The target is the YubB ferredoxin-like domain-containing protein from Pontiella desulfatans.

Target sequence: MPNHCNNEVTLHCRTEEIALRIKAHLAGKESLFDFTSLLPTPEELLESTDDPEVNARRIAQYGHDGWYDWRVANWGTKWNSYDCTLDDSNIRNGRLNYCFLTAWCPPEGICRKLKEYITAHALDIDVSWFYYEPMNGIRGHLEQEVGHGESRNQNA

Starting nanobody, numbered sequentially: QVQLQESGGGLVQAGGSLRLSCAASGSSLRFSDMGWYRQAPGKEREFVAGISDLGYTAYADSVKGRFTISRDNDTVYLQMNSLKPEDTAVYYCAALEPLGYSPRYGKLYWGQGTQVTVSS

The two are predicted to dock like this:
């Protein structure tokens, strides 16, 4: 335990410069594909408390009173990516291929935030996100919509 | 700090059913994955079934379609149907407390075990 979900994330960037930018952005303290880089947990939620007035305020402000429920709701999974590897041997052609594990399920909220980051910074990147959970034989792709010019949102 | 107590084991005929329960005390396991392992005499402890705090489940191939894991807060259940003599073992409840960056660093708690014996 837990059940490990494999994630294979391929970024097809238009240029090497774009690939270097997104690679640098995704790399964090805990992983080469660090969920904190895309959607950091609010710092005050990292420390639990029994104070009901503080917890009520956190729920009002963040929707949750702690990091765990917040990550489940916002990342779609409770831990950051683990056992992450990066194949950047084709970075000159704008290709990055990440493989990492998540507990039980793919991190749907992180996939959404990656696409939002790409759109907000006008990066020309196609995202392919495959997941595979071998114990239950479940596999699929997280929905892959590349930005259309008409559908781009500035810092939405 | 966490104590896990299994119940519901016993002797049953092949093809029969048992329902195991595991109650947690000492600390809340709200965020923990929970599950069942088993150990037959002379064998290593093996995974049977697991359930996340969000209700995701996983089963060993040997029990798929026959066993069902379920959870109500800090109590986990294992419904065992179509039991076979090969299911004879001590069944252990387990809980994984989330610590650190990944499940690699979580703390695993064990119950004392409950005997399940399936006669032919």
């Amino acid at each position: 335990m837990p059940n490990h979900c494999n994630n294979e994330v391929t970024l097809h960037c238009r240029t090497e410069e774009i690939a270097l930018r997104i690679k640098a952005h995704l790399a964090g303290k805990e992983s080469l594909f660090d969920f904190t880089s895309l959607l950091p947990t609010p710092e005050e939620l990292l420390e639990s408390t029994d104070d009901p007035e503080v917890n009520a305020r956190r729920i009002a402000q963040y929707g949750h009173d702690g990091w765990y429920d917040w990550r489940v709701a916002n990342w779609g999974t409770k831990w950051n990516s683990y056992d992450c590897t990066l194949d950047d041997s084709n970075i000159r052609n704008g290709r990055l291929n990440y493989c990492f594990l998540t507990a039980w399920c793919p991190p749907e909220g992180i996939c959404r935030k990656l696409k939002e980051y790409i759109t907000a910074h006008a990066l020309d990147i196609d995202v392919s996100w495959f997941y595979y959970e071998p114990m239950n034989g479940i596999r699929g792709h997280l929905e892959q919509e590349v930005g259309h010019g008409e559908s781009r949102n500035q810092n939405a | 700090q966490v104590q896990l107590q299994e119940s519901g084991g016993g002797l049953v005929q092949a093809g029969g059913s048992l329902r195991l329960s595991c109650a947690a005390s000492g600390s809340s396991l709200r965020f923990s994955d929970m599950g069942w392992y088993r150990q037959a005499p002379g064998k290593e402890r093996e995974f049977v079934a697991g359930i996340s705090d969000l209700g995701y489940t996983a089963y060993a191939d040997s029990v798929k379609g026959r066993f069902t894991i379920s959870r109500d807060n800090d109590t986990v259940y294992l419904q065992m149907n179509s039991l076979k003599p090969e299911d004879t073992a001590v069944y252990y409840c387990a809980a994984l407390e989330p610590l650190g960056y990944s499940p690699r660093y979580g703390k695993l708690y064990w119950g004392q075990g409950t005997q399940v014996t399936v006669s032919s």

All structures and binding outcomes here are computed, not measured.

## Mutant 1

Asp33Asn+Ser52Asn alters two binder residues that lie against target Trp104. Asp33, in CDR1, also hydrogen-bonds to it and forms a salt bridge with target Lys78. The mutant should bind far less tightly than the starting design, which remains the lead. It cannot be placed reliably on the target. Losing the charge opposite Lys78 is a plausible cause, though Ser52Asn may contribute.

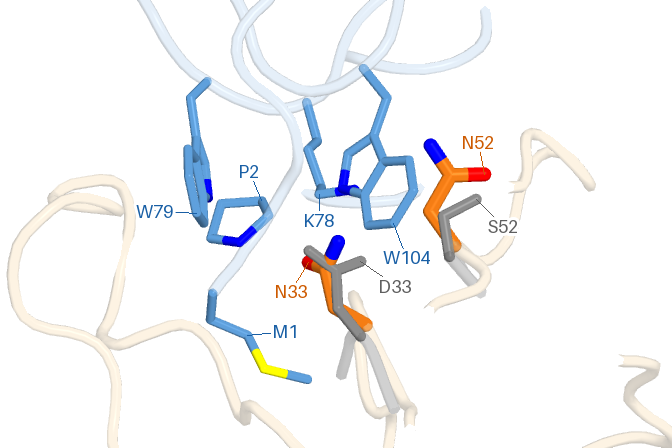
Asp33Asn+Ser52Asn near target Lys78 and Trp104, with old side chains gray, new ones orange and target residues blue. These views use one predicted model apiece and draw its polar contacts as dashes; a bond that most other predictions lack is treated as absent in the text.

## Mutant 2

Arg30Tyr+Thr57Gln replaces a CDR1 arginine paired with target Asp69 and a CDR2 threonine whose backbone hydrogen-bonds to target Asn136. The model suggests that the pair lowers affinity. No dependable binding geometry emerges, but tyrosine's inability to form the salt bridge may matter.

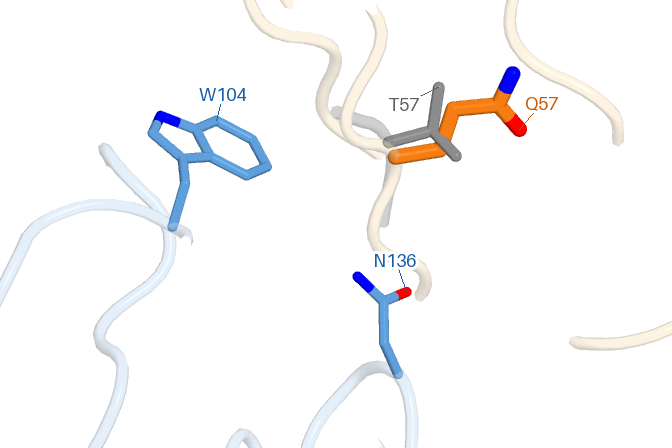
Thr57Gln with target Trp104 and Asn136.

## Mutant 3

Tyr56Asn+Gly100Thr changes a CDR2 ring resting on target Trp104 and Cys105, and a CDR3 glycine grazing target Trp79. Against the current lead, it ranks about equally for predicted binding and is not retained. Asn56 keeps only the Trp104 contact, while Thr100 gains packing and a backbone hydrogen bond with Trp79. Binder Asp53 loses its salt bridge to target Lys78, so gains and losses may cancel.

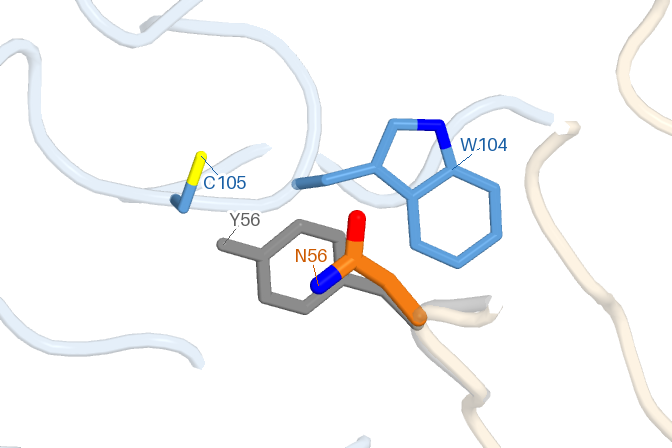
Tyr56Asn with target Trp104 and Cys105.

## Mutant 4

Tyr105Asp changes a CDR3 residue with no persistent target contact. The mutant should bind more tightly, and it becomes the current lead. Asp105 also makes no lasting contact, although binder Asp33 now meets target Met1. The contacts do not clearly explain the gain; an effect on loop conformation is possible.

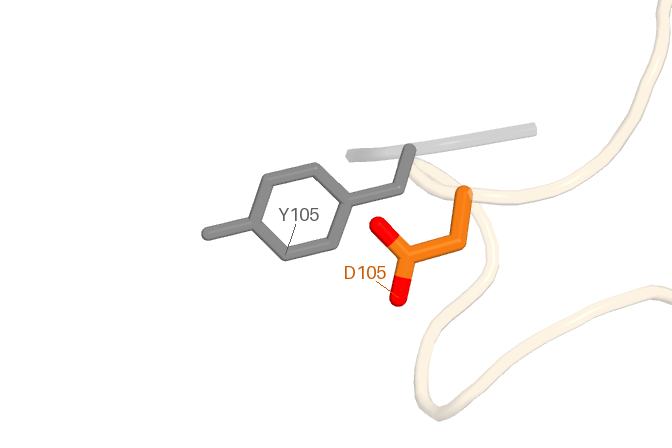
Tyr105Asp, with no target residue close enough to draw.

## Mutant 5

Ala58Lys+Ala95Leu enlarges two alanines: Ala58 in CDR2 sits against target Asn3 and Met135, and Ala95 in CDR3 brushes target Met1. Modelled affinity falls below that of the current lead. Lys58 additionally reaches target Trp104, but the binder framework loses Tyr37's hydrogen bond to the Met1 backbone and Phe47's contact with Met135. The added bulk may unseat the framework.

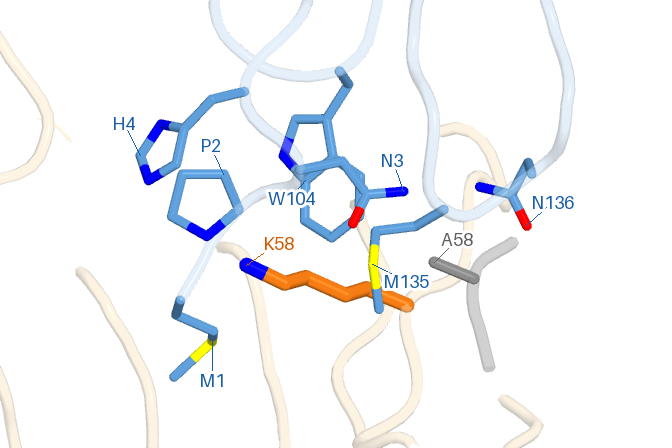
Ala58Lys with target Asn3, Trp104 and Met135.

## Mutant 6

Tyr56Trp+Tyr59Phe exchanges two CDR2 aromatics, the first lying on target Trp104 and Cys105, the second scarcely reaching target Met135. Predicted binding is about level with the current lead, which stays. The contacts are unchanged, suggesting that a larger ring at 56 finds nothing more to engage.

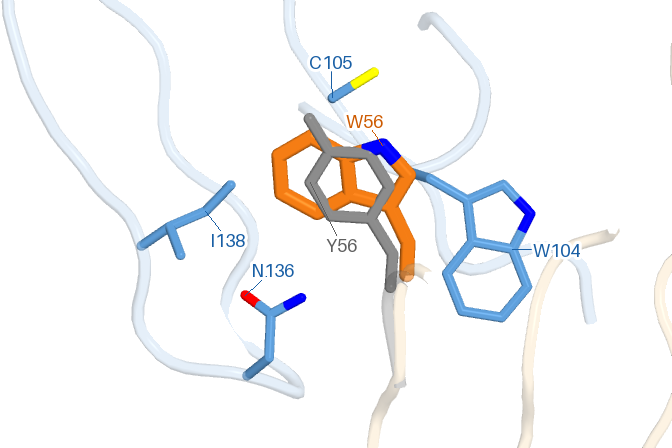
Tyr56Trp with target Trp104 and Cys105.

## Mutant 7

Phe31Tyr+Ser102Ala alters a CDR1 ring without stable contacts in the current lead, and a CDR3 serine that touches target Tyr82 and hydrogen-bonds through its backbone to target Trp79. The mutant should bind about as well as the lead and is not kept. Tyr31 gains packing with target Tyr68 and a backbone hydrogen bond to target Lys78, perhaps offsetting the bond that Ala102 loses.

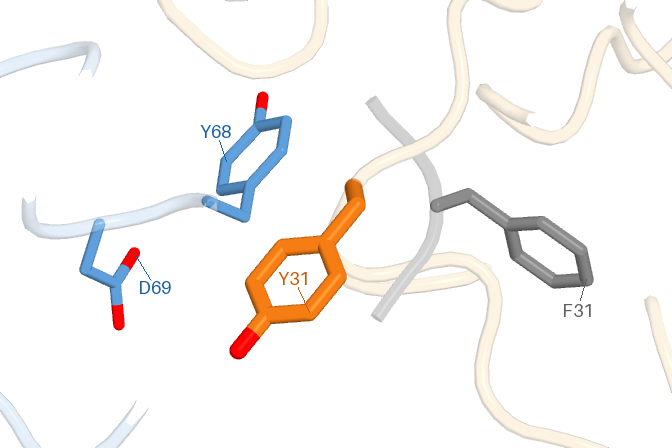
Phe31Tyr with target Tyr68 and Asp69.

## Mutant 8

Asp33Leu+Ser102Phe puts hydrophobic residues where Asp33 engages target Met1, Lys78 and Trp104, and where Ser102 meets target Trp79 and Tyr82. The model suggests far lower affinity and gives no trustworthy arrangement of the complex. As in mutant 1, removing the carboxylate is a likely cause, although neither mutant isolates it.

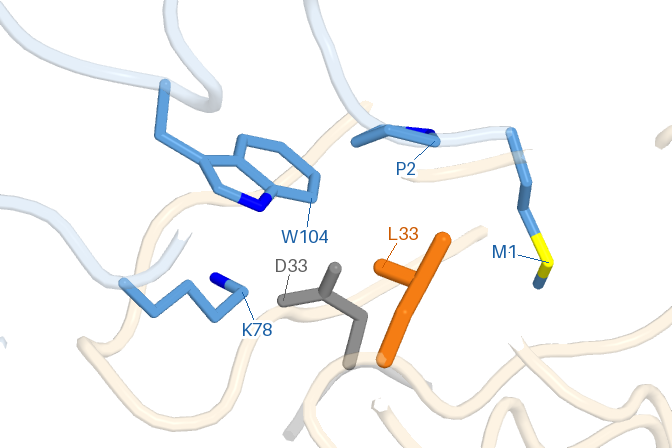
Asp33Leu with target Met1, Lys78 and Trp104.

## Mutant 9

Ser52Asn+Leu96Ile changes the CDR2 serine against target Trp104 and a CDR3 leucine skimming target Met1, Pro2 and Trp79. It ranks below the current lead for predicted binding, and its placement is uncertain. Both mutants containing Asn52 lose ground, hinting at limited room beside Trp104, but isoleucine's branching could also interfere.

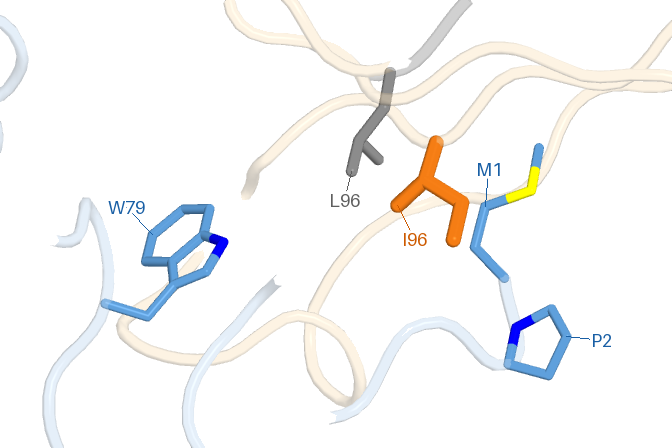
Leu96Ile with target Met1, Pro2 and Trp79.

## Mutant 10

Leu96Phe alone enlarges that leucine, which only lightly contacts target Met1, Pro2 and Trp79. The mutant should bind less tightly than the current lead. Phe96 presses against all three, but binder Asp33 loses its Met1 contact and binder Tyr37 its hydrogen bond to the Met1 backbone. The ring probably displaces the target's N-terminus, costing more than the extra packing returns.

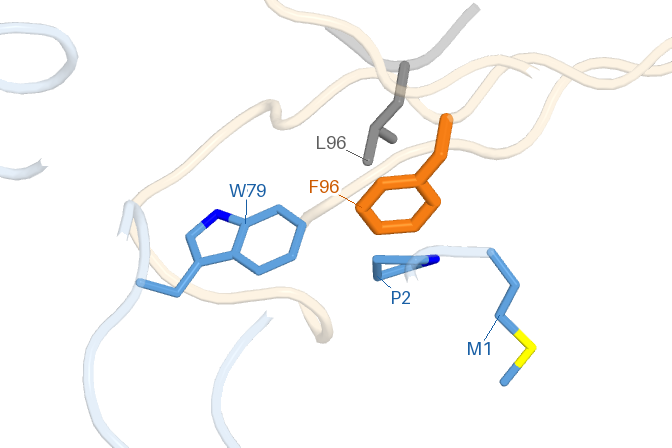
Leu96Phe with target Met1, Pro2 and Trp79.

## Mutant 11

Gly35Glu+Pro98Glu introduces acids at a CDR1 glycine just reaching target Met1 and a CDR3 proline resting on target Trp79. Modelled affinity drops far below that of the current lead, with no reliable bound structure. Burying charge against these largely nonpolar residues is probably costly, and losing proline may also loosen the loop.

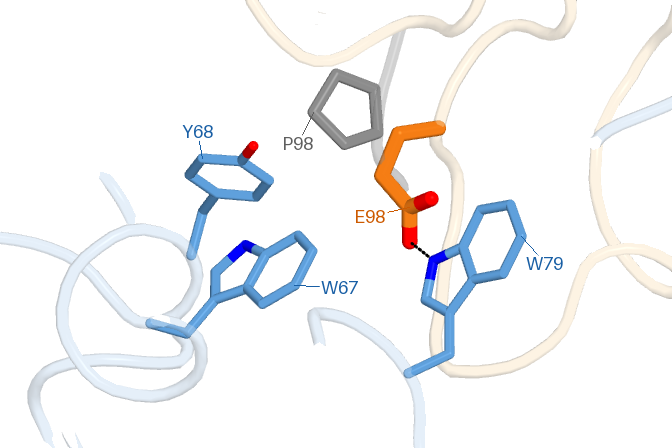
Pro98Glu with target Trp67, Tyr68 and Trp79.

## Mutant 12

Ser32Asn changes a CDR1 residue in marginal contact with target Lys78. It ranks about equally with the current lead for predicted binding and is not adopted. Asn32 has no consistent partner, suggesting that this side chain contributes little.

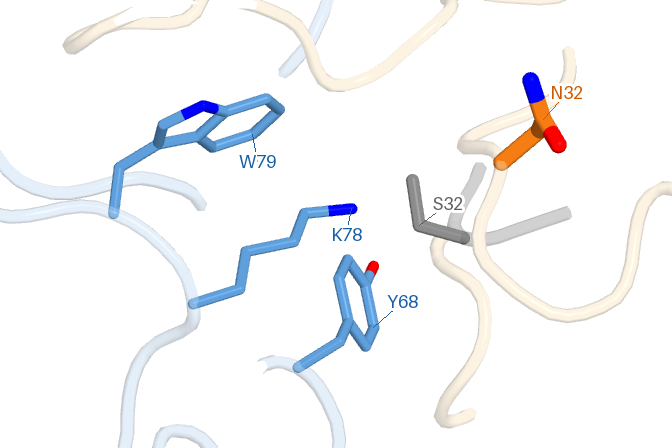
Ser32Asn with target Tyr68, Lys78 and Trp79.

## Mutant 13

Pro103Arg+Gly106Ser alters CDR3, where Pro103 lies against target Pro2, Trp79 and Tyr82, and Gly106 has no stable contact. The mutant should bind far more tightly, and it becomes the current lead.

Arg103 retains the Trp79 and Tyr82 contacts, and Ser106 grazes Trp79. Binder Tyr101 moves from target Glu30 to target Leu46 and Trp67, and binder Pro98 also reaches Trp67. Binder Ala58 loses its contact with target Asn3, and binder Lys64 its hydrogen bond to target Met135. Arginine can stack on aromatic rings, and replacing proline and glycine may reshape the loop to fit a hydrophobic patch. Neither mutation can be credited alone.

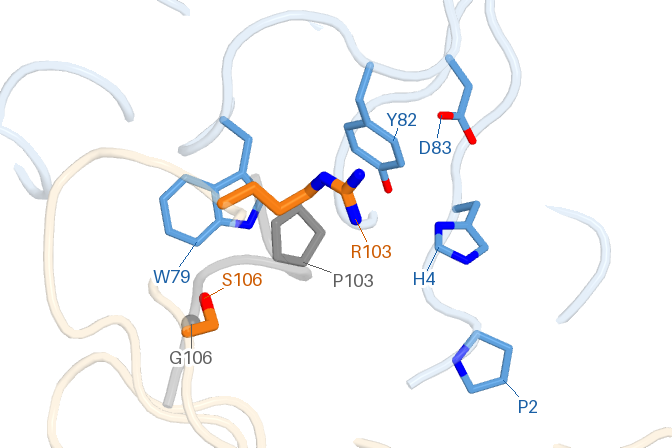
Pro103Arg+Gly106Ser with target Pro2, Trp79 and Tyr82.

## Mutant 14

Tyr101Trp+Arg103Phe replaces the tyrosine on target Leu46 and Trp67, whose backbone hydrogen-bonds to target Arg71, and the arginine on target Trp79 and Tyr82. The model suggests far lower affinity than for the current lead. Yet those contacts persist, Trp101 adds a hydrogen bond to the Leu46 backbone, and Phe103 adds target Pro2 and His4. The contacts do not explain the loss; the missing charge or strain from the larger ring at 101 might.

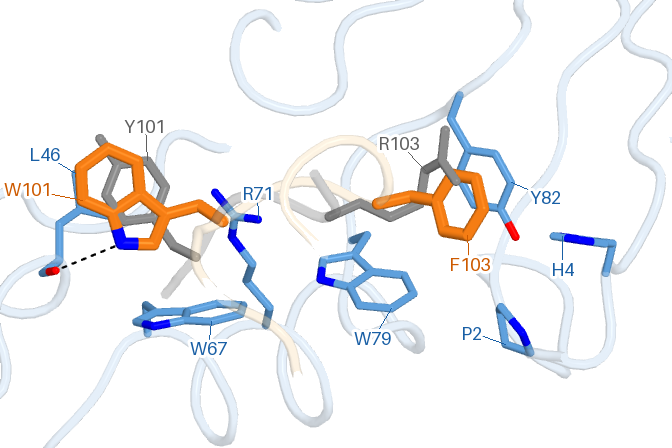
Tyr101Trp+Arg103Phe with target Leu46, Trp67, Trp79 and Tyr82.

## Mutant 15

Ser102Arg+Leu108Thr changes two CDR3 residues: Ser102 now only brushes target Trp79, and Leu108 has no regular partner. The mutant ranks higher for predicted binding and becomes the current lead. Arg102 lightly contacts target Glu30 and Trp79, while Thr108 remains unengaged. Binder Ala58 and Lys64 recover their lost contacts, and binder Leu96 settles against Trp79. Attraction to Glu30 or a subtle reseating may help, but the mutations are not tested separately.

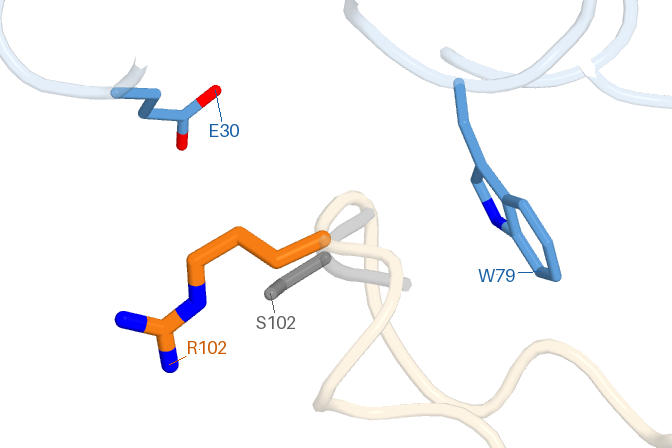
Ser102Arg with target Glu30 and Trp79.

## Mutant 16

Arg104Glu reverses a CDR3 charge that pairs with target Asp83 in the starting design but has no lasting contact in the current lead. The mutant should bind about as well as the lead, which stays. Glu104 is likewise unengaged, suggesting that this position now faces solvent.

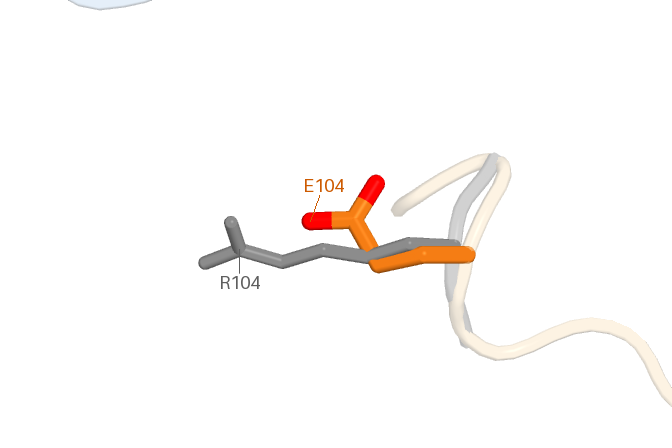
Arg104Glu, with no target residue close enough to draw.

## Final design

The best design is mutant 15, carrying Ser102Arg+Pro103Arg+Tyr105Asp+Gly106Ser+Leu108Thr, all in CDR3. It is predicted to bind far better than the starting nanobody, with a confidently modelled interface.

Final sequence: QVQLQESGGGLVQAGGSLRLSCAASGSSLRFSDMGWYRQAPGKEREFVAGISDLGYTAYADSVKGRFTISRDNDTVYLQMNSLKPEDTAVYYCAALEPLGYRRRDSKTYWGQGTQVTVSS

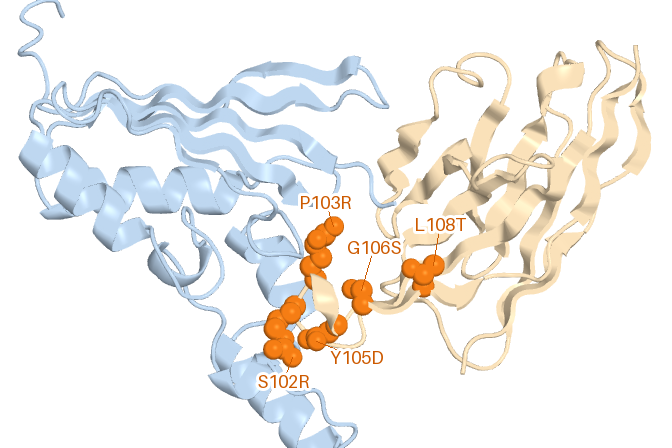
The final complex, with the target pale blue, the binder pale orange and side chains that differ from the start as orange spheres.

## What the predictions favor

The predictions favor keeping an acid at binder position 33, opposite target Lys78 and Trp104, and arginine at 30, opposite target Asp69. In CDR2, they favor small residues at 52 and 58, beside target Trp104 and Met135 respectively. These preferences are inferred from paired mutations. Binder Asp53 and Leu54, never varied, hold target Tyr68 and Val72, while positions 32, 56 and 104 tolerate the replacements tried.

In CDR3, the favored combination sets Pro98 and Tyr101 against the target's patch of Leu46, Trp67 and Tyr68, and Arg103 against target Trp79 and Tyr82. It also includes Arg102 and polar residues at 105, 106 and 108, which make little direct contact.

The predictions argue against crowding target Met1, which is best accommodated by binder Leu96 and a hydrogen bond from framework Tyr37. They also disfavor paired acids at binder positions 35 and 98, and Trp101 combined with Phe103. Added aromatic contact alone does not ensure tighter predicted binding to this target.